# Tuning a nanobody against HPr, substitution by substitution

An exposed hydrophobic patch ringed by polar and charged groups poses a double problem: a binder has to cover the greasy side chains while supplying partners for any polar atoms it shields from water. The site considered here, on the phosphocarrier protein HPr from Halobacteria, had that mixed character.

The target sequence: MERTVTVVPEDGLHARPASKFVETANKFDADVQLGRADEDDLVPAASMLAVTGLGVGHDESVRLVAEGDDAEAALDALEDILSTPEAKQ

The starting nanobody: QVQLVESGGGMVQPGGSLRLSCAASGFTFSDFNMSWVRRAPGKGPEWVSYINDDGSTKLYADSVKGRFTISRDNAKNTLYLQMNSLKPEDTALYYCAREPNVDDREIYWGQGTQVTVSS

Predicted starting complex, target first:
Amino acid sequence: MERTVTVVPEDGLHARPASKFVETANKFDADVQLGRADEDDLVPAASMLAVTGLGVGHDESVRLVAEGDDAEAALDALEDILSTPEAKQ
Amino acid sequence: QVQLVESGGGMVQPGGSLRLSCAASGFTFSDFNMSWVRRAPGKGPEWVSYINDDGSTKLYADSVKGRFTISRDNAKNTLYLQMNSLKPEDTALYYCAREPNVDDREIYWGQGTQVTVSS
Repeated sequence: MERTVTVVPEDGLHARPASKFVETANKFDADVQLGRADEDDLVPAASMLAVTGLGVGHDESVRLVAEGDDAEAALDALEDILSTPEAKQ
Repeated sequence: QVQLVESGGGMVQPGGSLRLSCAASGFTFSDFNMSWVRRAPGKGPEWVSYINDDGSTKLYADSVKGRFTISRDNAKNTLYLQMNSLKPEDTALYYCAREPNVDDREIYWGQGTQVTVSS
């Protein structure tokens, strides 16, 4: 199951938005991976170092890929985080 | 104080192997997930591998899958990275890094150990 999401938080996938993303990913049983939309390489959403290491900024797009029984719920929650301005989180 | 000290780097020919070690102190090692991160010349940090606190989950970047193996020994407070079939593109400074958890959100890493793969 896959989605492409534009990153809205002002800090991109760094600092608090990245921390919230990683914590949320760890609440689900699904295996969630992400990568930059223009690249094939994926990293685990469970690792703060992997997520911040992508270097994704504000207004850049990521590809989210999830597998598992709760994959749709995981993607819904993670897309909501990425699509919500940092101040409203 | 948290300390992470990497070792085991060196110079090796393509196809060779190295085993990196990371000695951890100043915190309860078994409470933390760990990663290896590398920096190639002129590039930013690249996540390489992840292992959870009891070692039951191990994850790898696509570029190293099948060649690298992460492991840990919680009794010895040591993290390991076995690197096989090394390629010139694996040349980098390799860091042992402590993943944040709900009780401690700071990320720590050591000074790094240099791995150079060249003919």

All structures and outcomes described here were predicted by a model, and none was measured. Each variant was made from the best design so far, the incumbent, and compared with it. Residues are numbered sequentially along each chain, without an antibody numbering scheme, and belong to the nanobody unless assigned to HPr.

## Leucine in place of Ala97

Ala97, at the base of CDR3, only grazed HPr's Leu49. Incorporating leucine there was predicted to reduce affinity, and the starting design remained the incumbent. The variant could not be placed reliably on the target, so its contacts were unknown. The space beside the alanine may have been too small for a branched side chain.

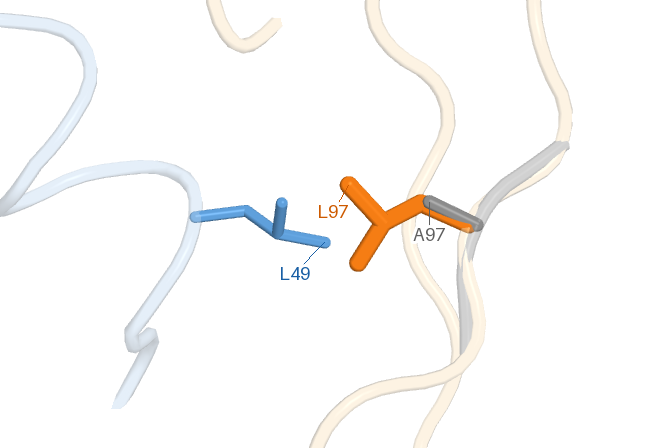
Leucine (orange) in place of Ala97 (gray) beside HPr's Leu49 (blue), with the variant laid onto the incumbent's pose. Dashes in these pictures mark polar contacts in a single prediction; a bond that most other predictions lack is treated as absent in the text.

## Phenylalanine in place of Ala97

The same alanine, at the edge of HPr's Leu49, was exchanged for an aromatic residue. Model output for phenylalanine showed greatly impaired binding, and the substitution was dropped. No dependable complex emerged. A rigid ring faring worse than leucine was consistent with a shortage of room.

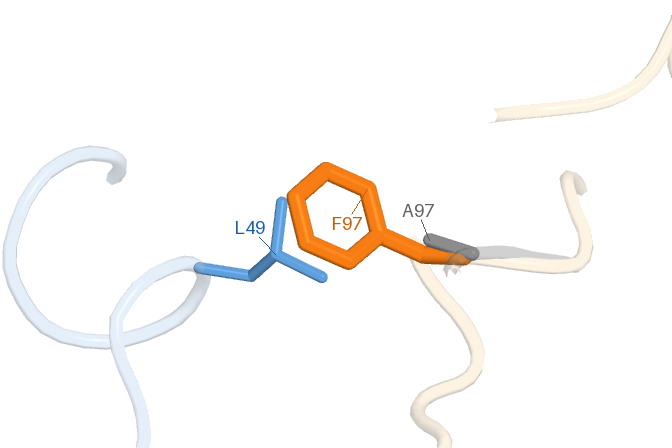
Phenylalanine in place of Ala97 near HPr's Leu49, with the variant overlaid on the incumbent's pose.

## Tyrosine in place of Ile107

Ile107 in CDR3 rested against HPr's Met48 and Leu49. As far as predicted binding went, tyrosine was highly detrimental, so isoleucine stayed. The model settled on no trustworthy arrangement. A broad ring with a polar tip probably fitted this hydrophobic surface less well than a compact aliphatic group.

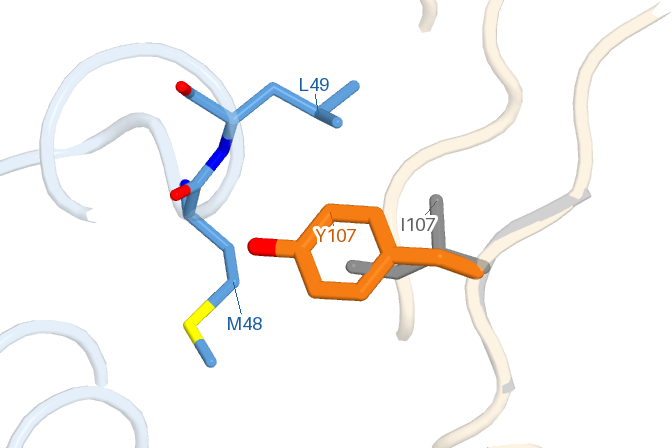
Tyrosine in place of Ile107 near HPr's Met48 and Leu49, with the variant overlaid on the incumbent's pose.

## Lysine in place of Tyr50

Tyr50 in CDR2 lay against HPr's Ser47. Incorporating lysine was expected to reduce affinity sharply, and the incumbent stood. The variant's position on the target was uncertain. Lysine presumably removed a flat packing surface while introducing a charge that was costly to bury.

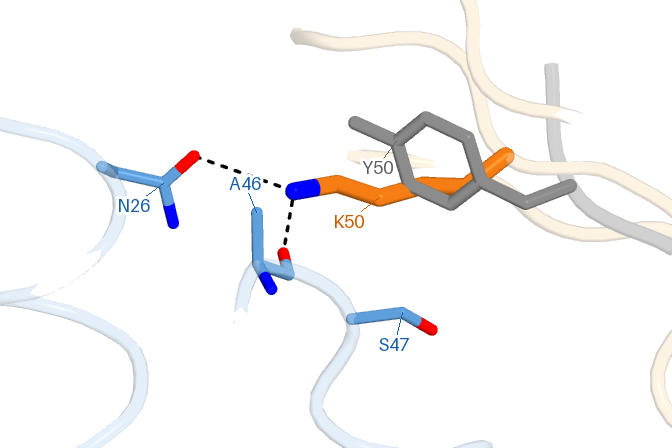
Lysine in place of Tyr50, with HPr's Asn26, Ala46 and Ser47.

## Phenylalanine in place of Tyr50 and glycine in place of Arg105

Tyr50 touched HPr's Ser47, while Arg105 in CDR3 formed a salt bridge with HPr's Glu23. Model output for phenylalanine and glycine together showed essentially unaltered binding, and neither was adopted.

Phe50 contacted HPr's Pro44, Ala46 and Ser47, and Leu59 newly reached HPr's Gln33, but Gly105 made no lasting contact. The added packing may have offset the lost salt bridge, although the two effects could not be separated.

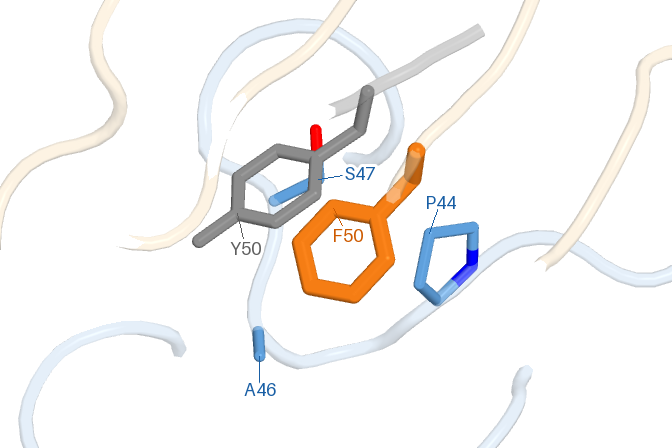
Phenylalanine in place of Tyr50, with HPr's Pro44, Ala46 and Ser47.

## Tryptophan in place of Pro100 and threonine in place of Arg105

Within CDR3, Pro100 leaned on HPr's Met48 and Arg105 paired with HPr's Glu23. As far as modelled binding went, the tryptophan and threonine pair was detrimental, and it was discarded.

Trp100 spread across HPr's Ser19, Glu23 and Met48. However, Thr105 had no stable partner, and the framework residue Trp47 lost touch with HPr's Leu49. Those losses plausibly outweighed the larger footprint at position 100.

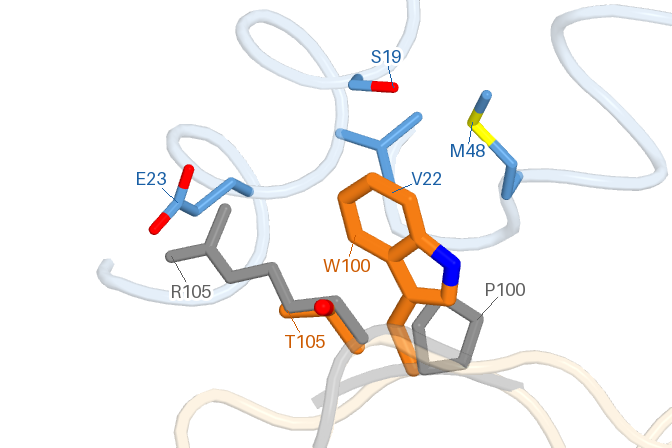
Tryptophan in place of Pro100 and threonine in place of Arg105, with HPr's Ser19, Val22, Glu23 and Met48 and the incumbent laid onto the new pose.

## Lysine in place of Glu99

Glu99 in CDR3 hydrogen-bonded to HPr's Ser47 and to the backbone of HPr's Met48 and Leu49, also packing against that serine and leucine. Incorporating lysine was predicted to reduce affinity severely, so glutamate stayed. No reliable pose was found. A carboxylate can accept hydrogen bonds from backbone amides, whereas charged lysine can only donate, which likely broke this network.

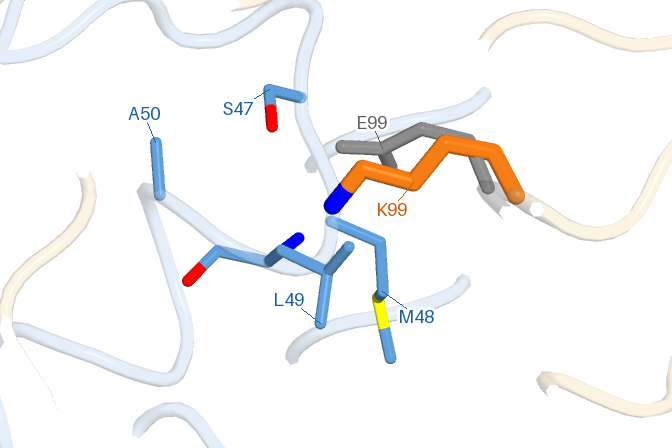
Lysine in place of Glu99 near HPr's Ser47, Met48, Leu49 and Ala50, with the variant overlaid on the incumbent's pose.

## Phenylalanine in place of Asn33 and proline in place of Val102

Neither Asn33 in CDR1 nor Val102 in CDR3 touched the target consistently. Model output for phenylalanine with proline showed strongly impaired binding, and both were dropped. The complex was too uncertain for contacts to explain the result. The ring might have crowded the interface, or proline might have distorted the loop.

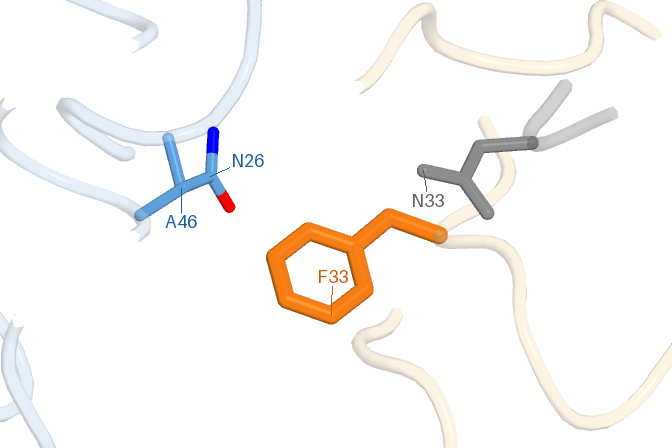
Phenylalanine in place of Asn33, with HPr's Asn26 and Ala46.

## Methionine in place of Ala97 and tryptophan in place of Ile107

Ala97 brushed HPr's Leu49, and Ile107 covered both that leucine and HPr's Met48. For computed binding, methionine and tryptophan together were very detrimental, leaving the incumbent unchanged. The model offered no credible placement. Crowding seemed likely, as with the earlier enlargements at each position.

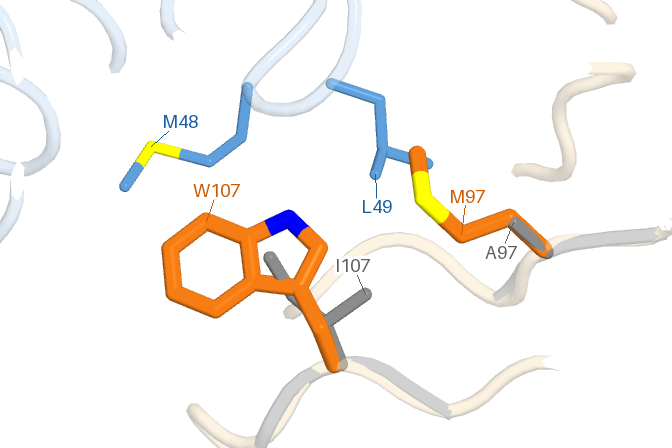
Tryptophan in place of Ile107 and methionine in place of Ala97 near HPr's Met48 and Leu49, overlaid on the incumbent's pose.

## Histidine in place of Glu99

Glu99 held HPr's Ser47 and the adjoining backbone through hydrogen bonds. Incorporating histidine was expected to reduce affinity, and it was not retained. The binding geometry remained unresolved. An imidazole can accept a hydrogen bond, but probably could not reproduce the network of a carboxylate.

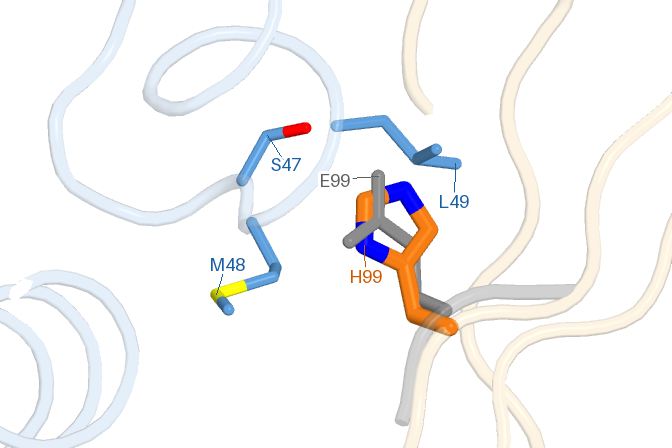
Histidine in place of Glu99 near HPr's Ser47, Met48 and Leu49, overlaid on the incumbent's pose.

## Isoleucine in place of Arg105

Arg105, the salt-bridge partner of HPr's Glu23, was now changed alone. Model output for isoleucine showed impaired binding, so arginine remained. Ile105 found no persistent contact, suggesting that the long, positive side chain had contributed something that a short hydrophobic one could not.

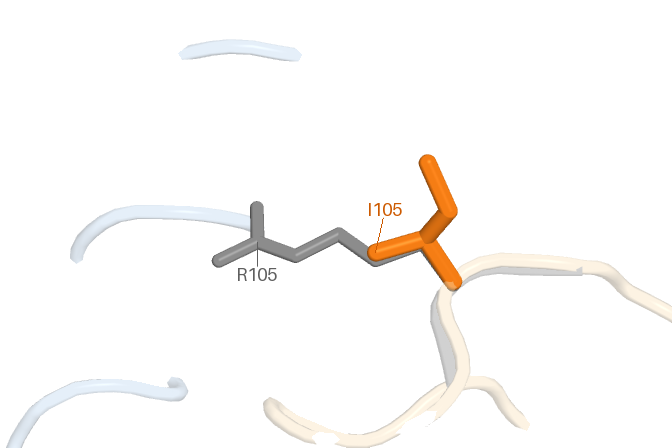
Isoleucine in place of Arg105, with the incumbent laid onto the new pose and no HPr residue close enough to draw.

## Valine in place of Leu59

Leu59 in CDR2 sat against HPr's Pro44. As far as predicted binding went, valine was beneficial, and this variant became the incumbent.

Val59 kept the proline contact, and hydrogen bonds appeared elsewhere, from Asn33 to HPr's Asn26 and from Thr57 to HPr's Asp31. The shorter side chain may have let the surfaces settle closer, so that its benefit arose away from the substituted position.

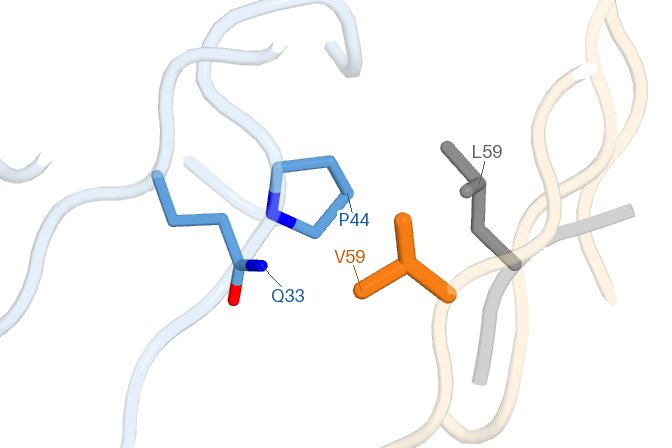
Valine in place of Leu59, with HPr's Gln33 and Pro44.

## Arginine in place of Tyr50

In the new incumbent, Tyr50 spanned HPr's Pro44, Ala46 and Ser47. Incorporating arginine was predicted to reduce affinity greatly, and tyrosine was kept. No convincing complex formed in the model. Together with the lysine and phenylalanine variants, this suggested a preference for an uncharged aromatic ring.

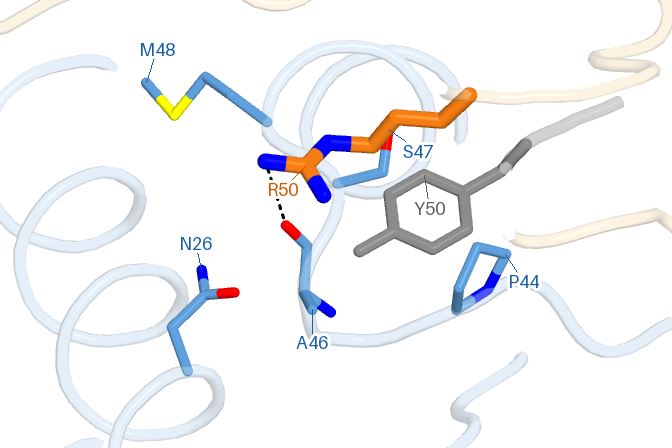
Arginine in place of Tyr50, with HPr's Asn26, Pro44, Ala46, Ser47 and Met48.

## Isoleucine in place of Pro100

Pro100 still contacted HPr's Met48. Model output for isoleucine showed improved binding, and it joined Val59 in the incumbent.

Ile100 retained that contact and added HPr's Val22, although the hydrogen bond from Thr57 to HPr's Asp31 disappeared. Covering more hydrophobic surface probably more than repaid that loss.

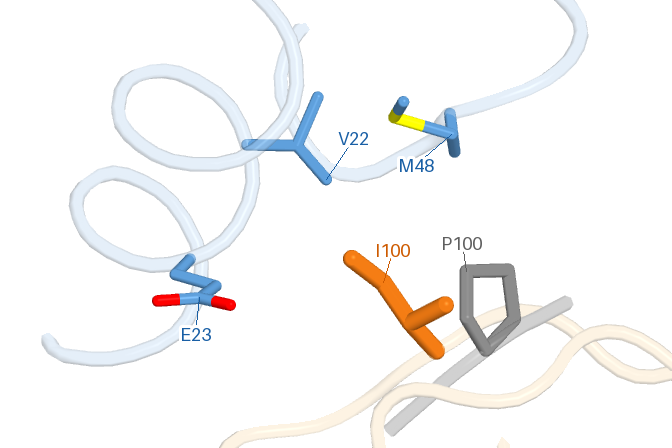
Isoleucine in place of Pro100, with HPr's Val22, Glu23 and Met48.

## Histidine in place of Asn33 and methionine in place of Ile100

Asn33 hydrogen-bonded to HPr's Asn26, while Ile100 lay against HPr's Val22 and Met48. For modelled binding, histidine and methionine together were beneficial, and both were carried forward.

His33 preserved the hydrogen bond, and Met100 extended the existing packing to HPr's Glu23. Thr57 regained its bond to HPr's Asp31 and also packed against it. Methionine's flexible reach may have eased the fit, but neither substitution could be credited alone.

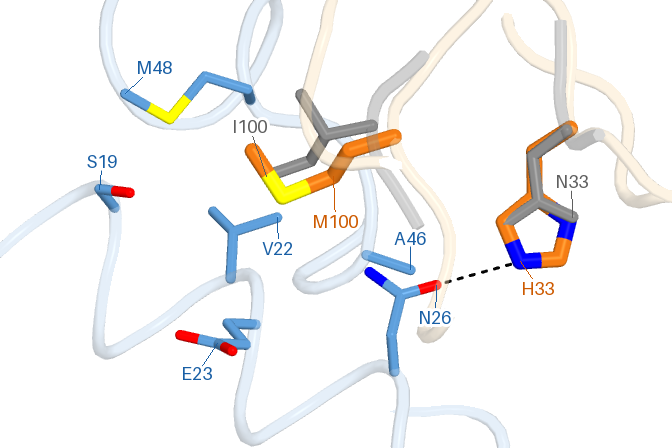
Methionine in place of Ile100 and histidine in place of Asn33, with HPr's Ser19, Val22, Glu23, Asn26, Ala46 and Met48.

## Aspartate in place of Ser35 and proline in place of Val59

Ser35 in CDR1 skimmed HPr's Ser47 and Leu49, and Val59 now touched HPr's Gln33 and Pro44. Incorporating aspartate and proline was expected to reduce affinity, so neither was kept.

Asp35 hydrogen-bonded to the serine and packed against the leucine, while Pro59 retained only HPr's Pro44. Glu99 traded packing on HPr's Leu49 for a bond to its backbone and gained contact with HPr's Met48, and Trp109 reached the same leucine. Thr57, however, let go of HPr's Asp31. The losses around CDR2 may have outweighed the central gains.

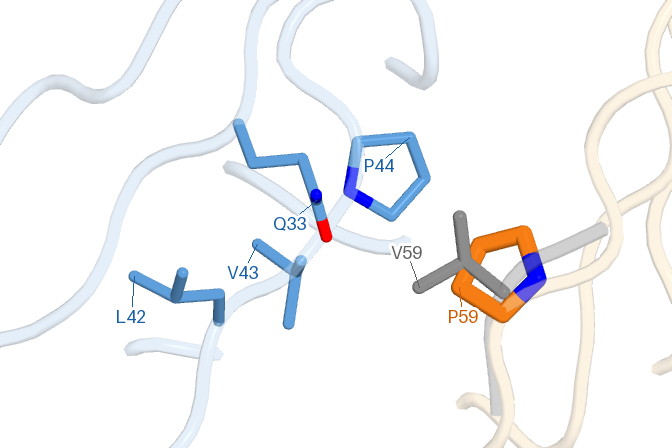
Proline in place of Val59, with HPr's Gln33, Leu42, Val43 and Pro44.

## Lysine in place of Ile107

In this incumbent, Ile107 rested on HPr's Met48. Model output for lysine showed severely impaired binding, and the incumbent held. There was no secure pose to inspect, but a charge was probably a poor match for this nonpolar surface.

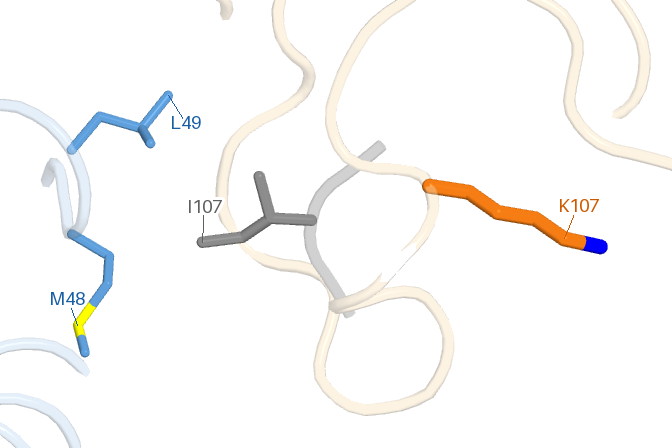
Lysine in place of Ile107 near HPr's Met48 and Leu49, overlaid on the incumbent's pose.

## Aspartate in place of Glu99

Glu99 hydrogen-bonded to HPr's Ser47 and Met48 backbone, and packed against HPr's Ser47 and Leu49. As far as predicted binding went, aspartate was highly detrimental, and glutamate stayed.

Asp99 kept all those contacts, but Val102 parted from HPr's Lys27 and Ile107 from HPr's Met48. Reaching the same partners with a shorter side chain may have pulled the rest of CDR3 out of position.

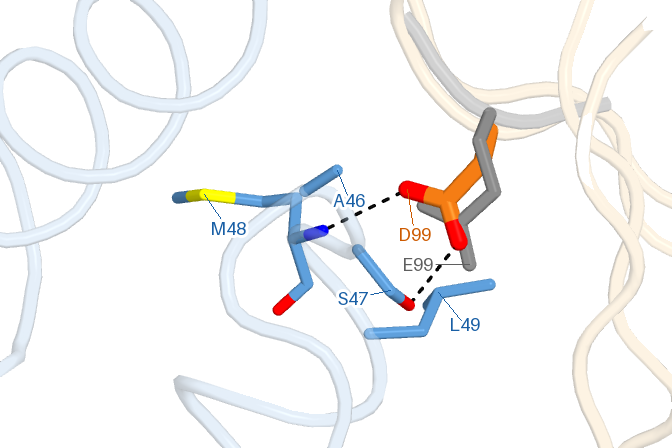
Aspartate in place of Glu99, with HPr's Ala46, Ser47, Met48 and Leu49.

## The resulting design

The best design carried histidine in place of Asn33, valine in place of Leu59 and methionine in place of Pro100. It was predicted to bind far better than the starting nanobody, with a confidently modelled interface.

Its sequence: QVQLVESGGGMVQPGGSLRLSCAASGFTFSDFHMSWVRRAPGKGPEWVSYINDDGSTKVYADSVKGRFTISRDNAKNTLYLQMNSLKPEDTALYYCAREMNVDDREIYWGQGTQVTVSS

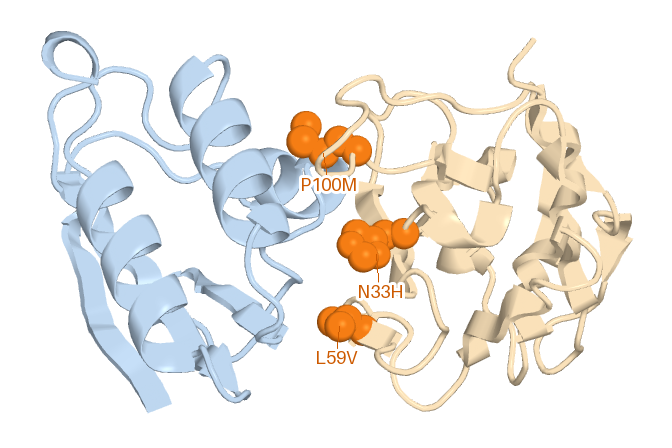
The whole final complex, with HPr pale blue, the nanobody pale orange and the side chains that differ from the start as orange spheres.

## What the predictions favored

The predictions favored a binder that met HPr's Ser47, Met48 and Leu49 with a precisely placed carboxylate amid hydrophobic packing. Glu99 appeared to need both its charge and its length. Around it, the preferred residues were a small alanine at 97, an aliphatic isoleucine at 107 and an uncharged aromatic ring at 50. The framework residues Val37 and Trp47 also covered HPr's Leu49, though neither was varied.

Farther out, the model favored compact valine at 59 and a hydrophobic side chain at 100 able to reach HPr's Val22 as well as its Met48. A hydrogen-bonding residue at 33 suited HPr's Asn26, and Thr57 paired with HPr's Asp31. Arg105 seemed worth keeping beside HPr's Glu23, although it ended up packing there without a salt bridge.

The changes to avoid, on these predictions, were extra bulk at 97 or 107, positive charge at 50, 99 or 107, and a shorter acid at 99. New contacts at a substituted residue were no guarantee of better predicted binding, and had to be weighed against what the rest of the interface lost.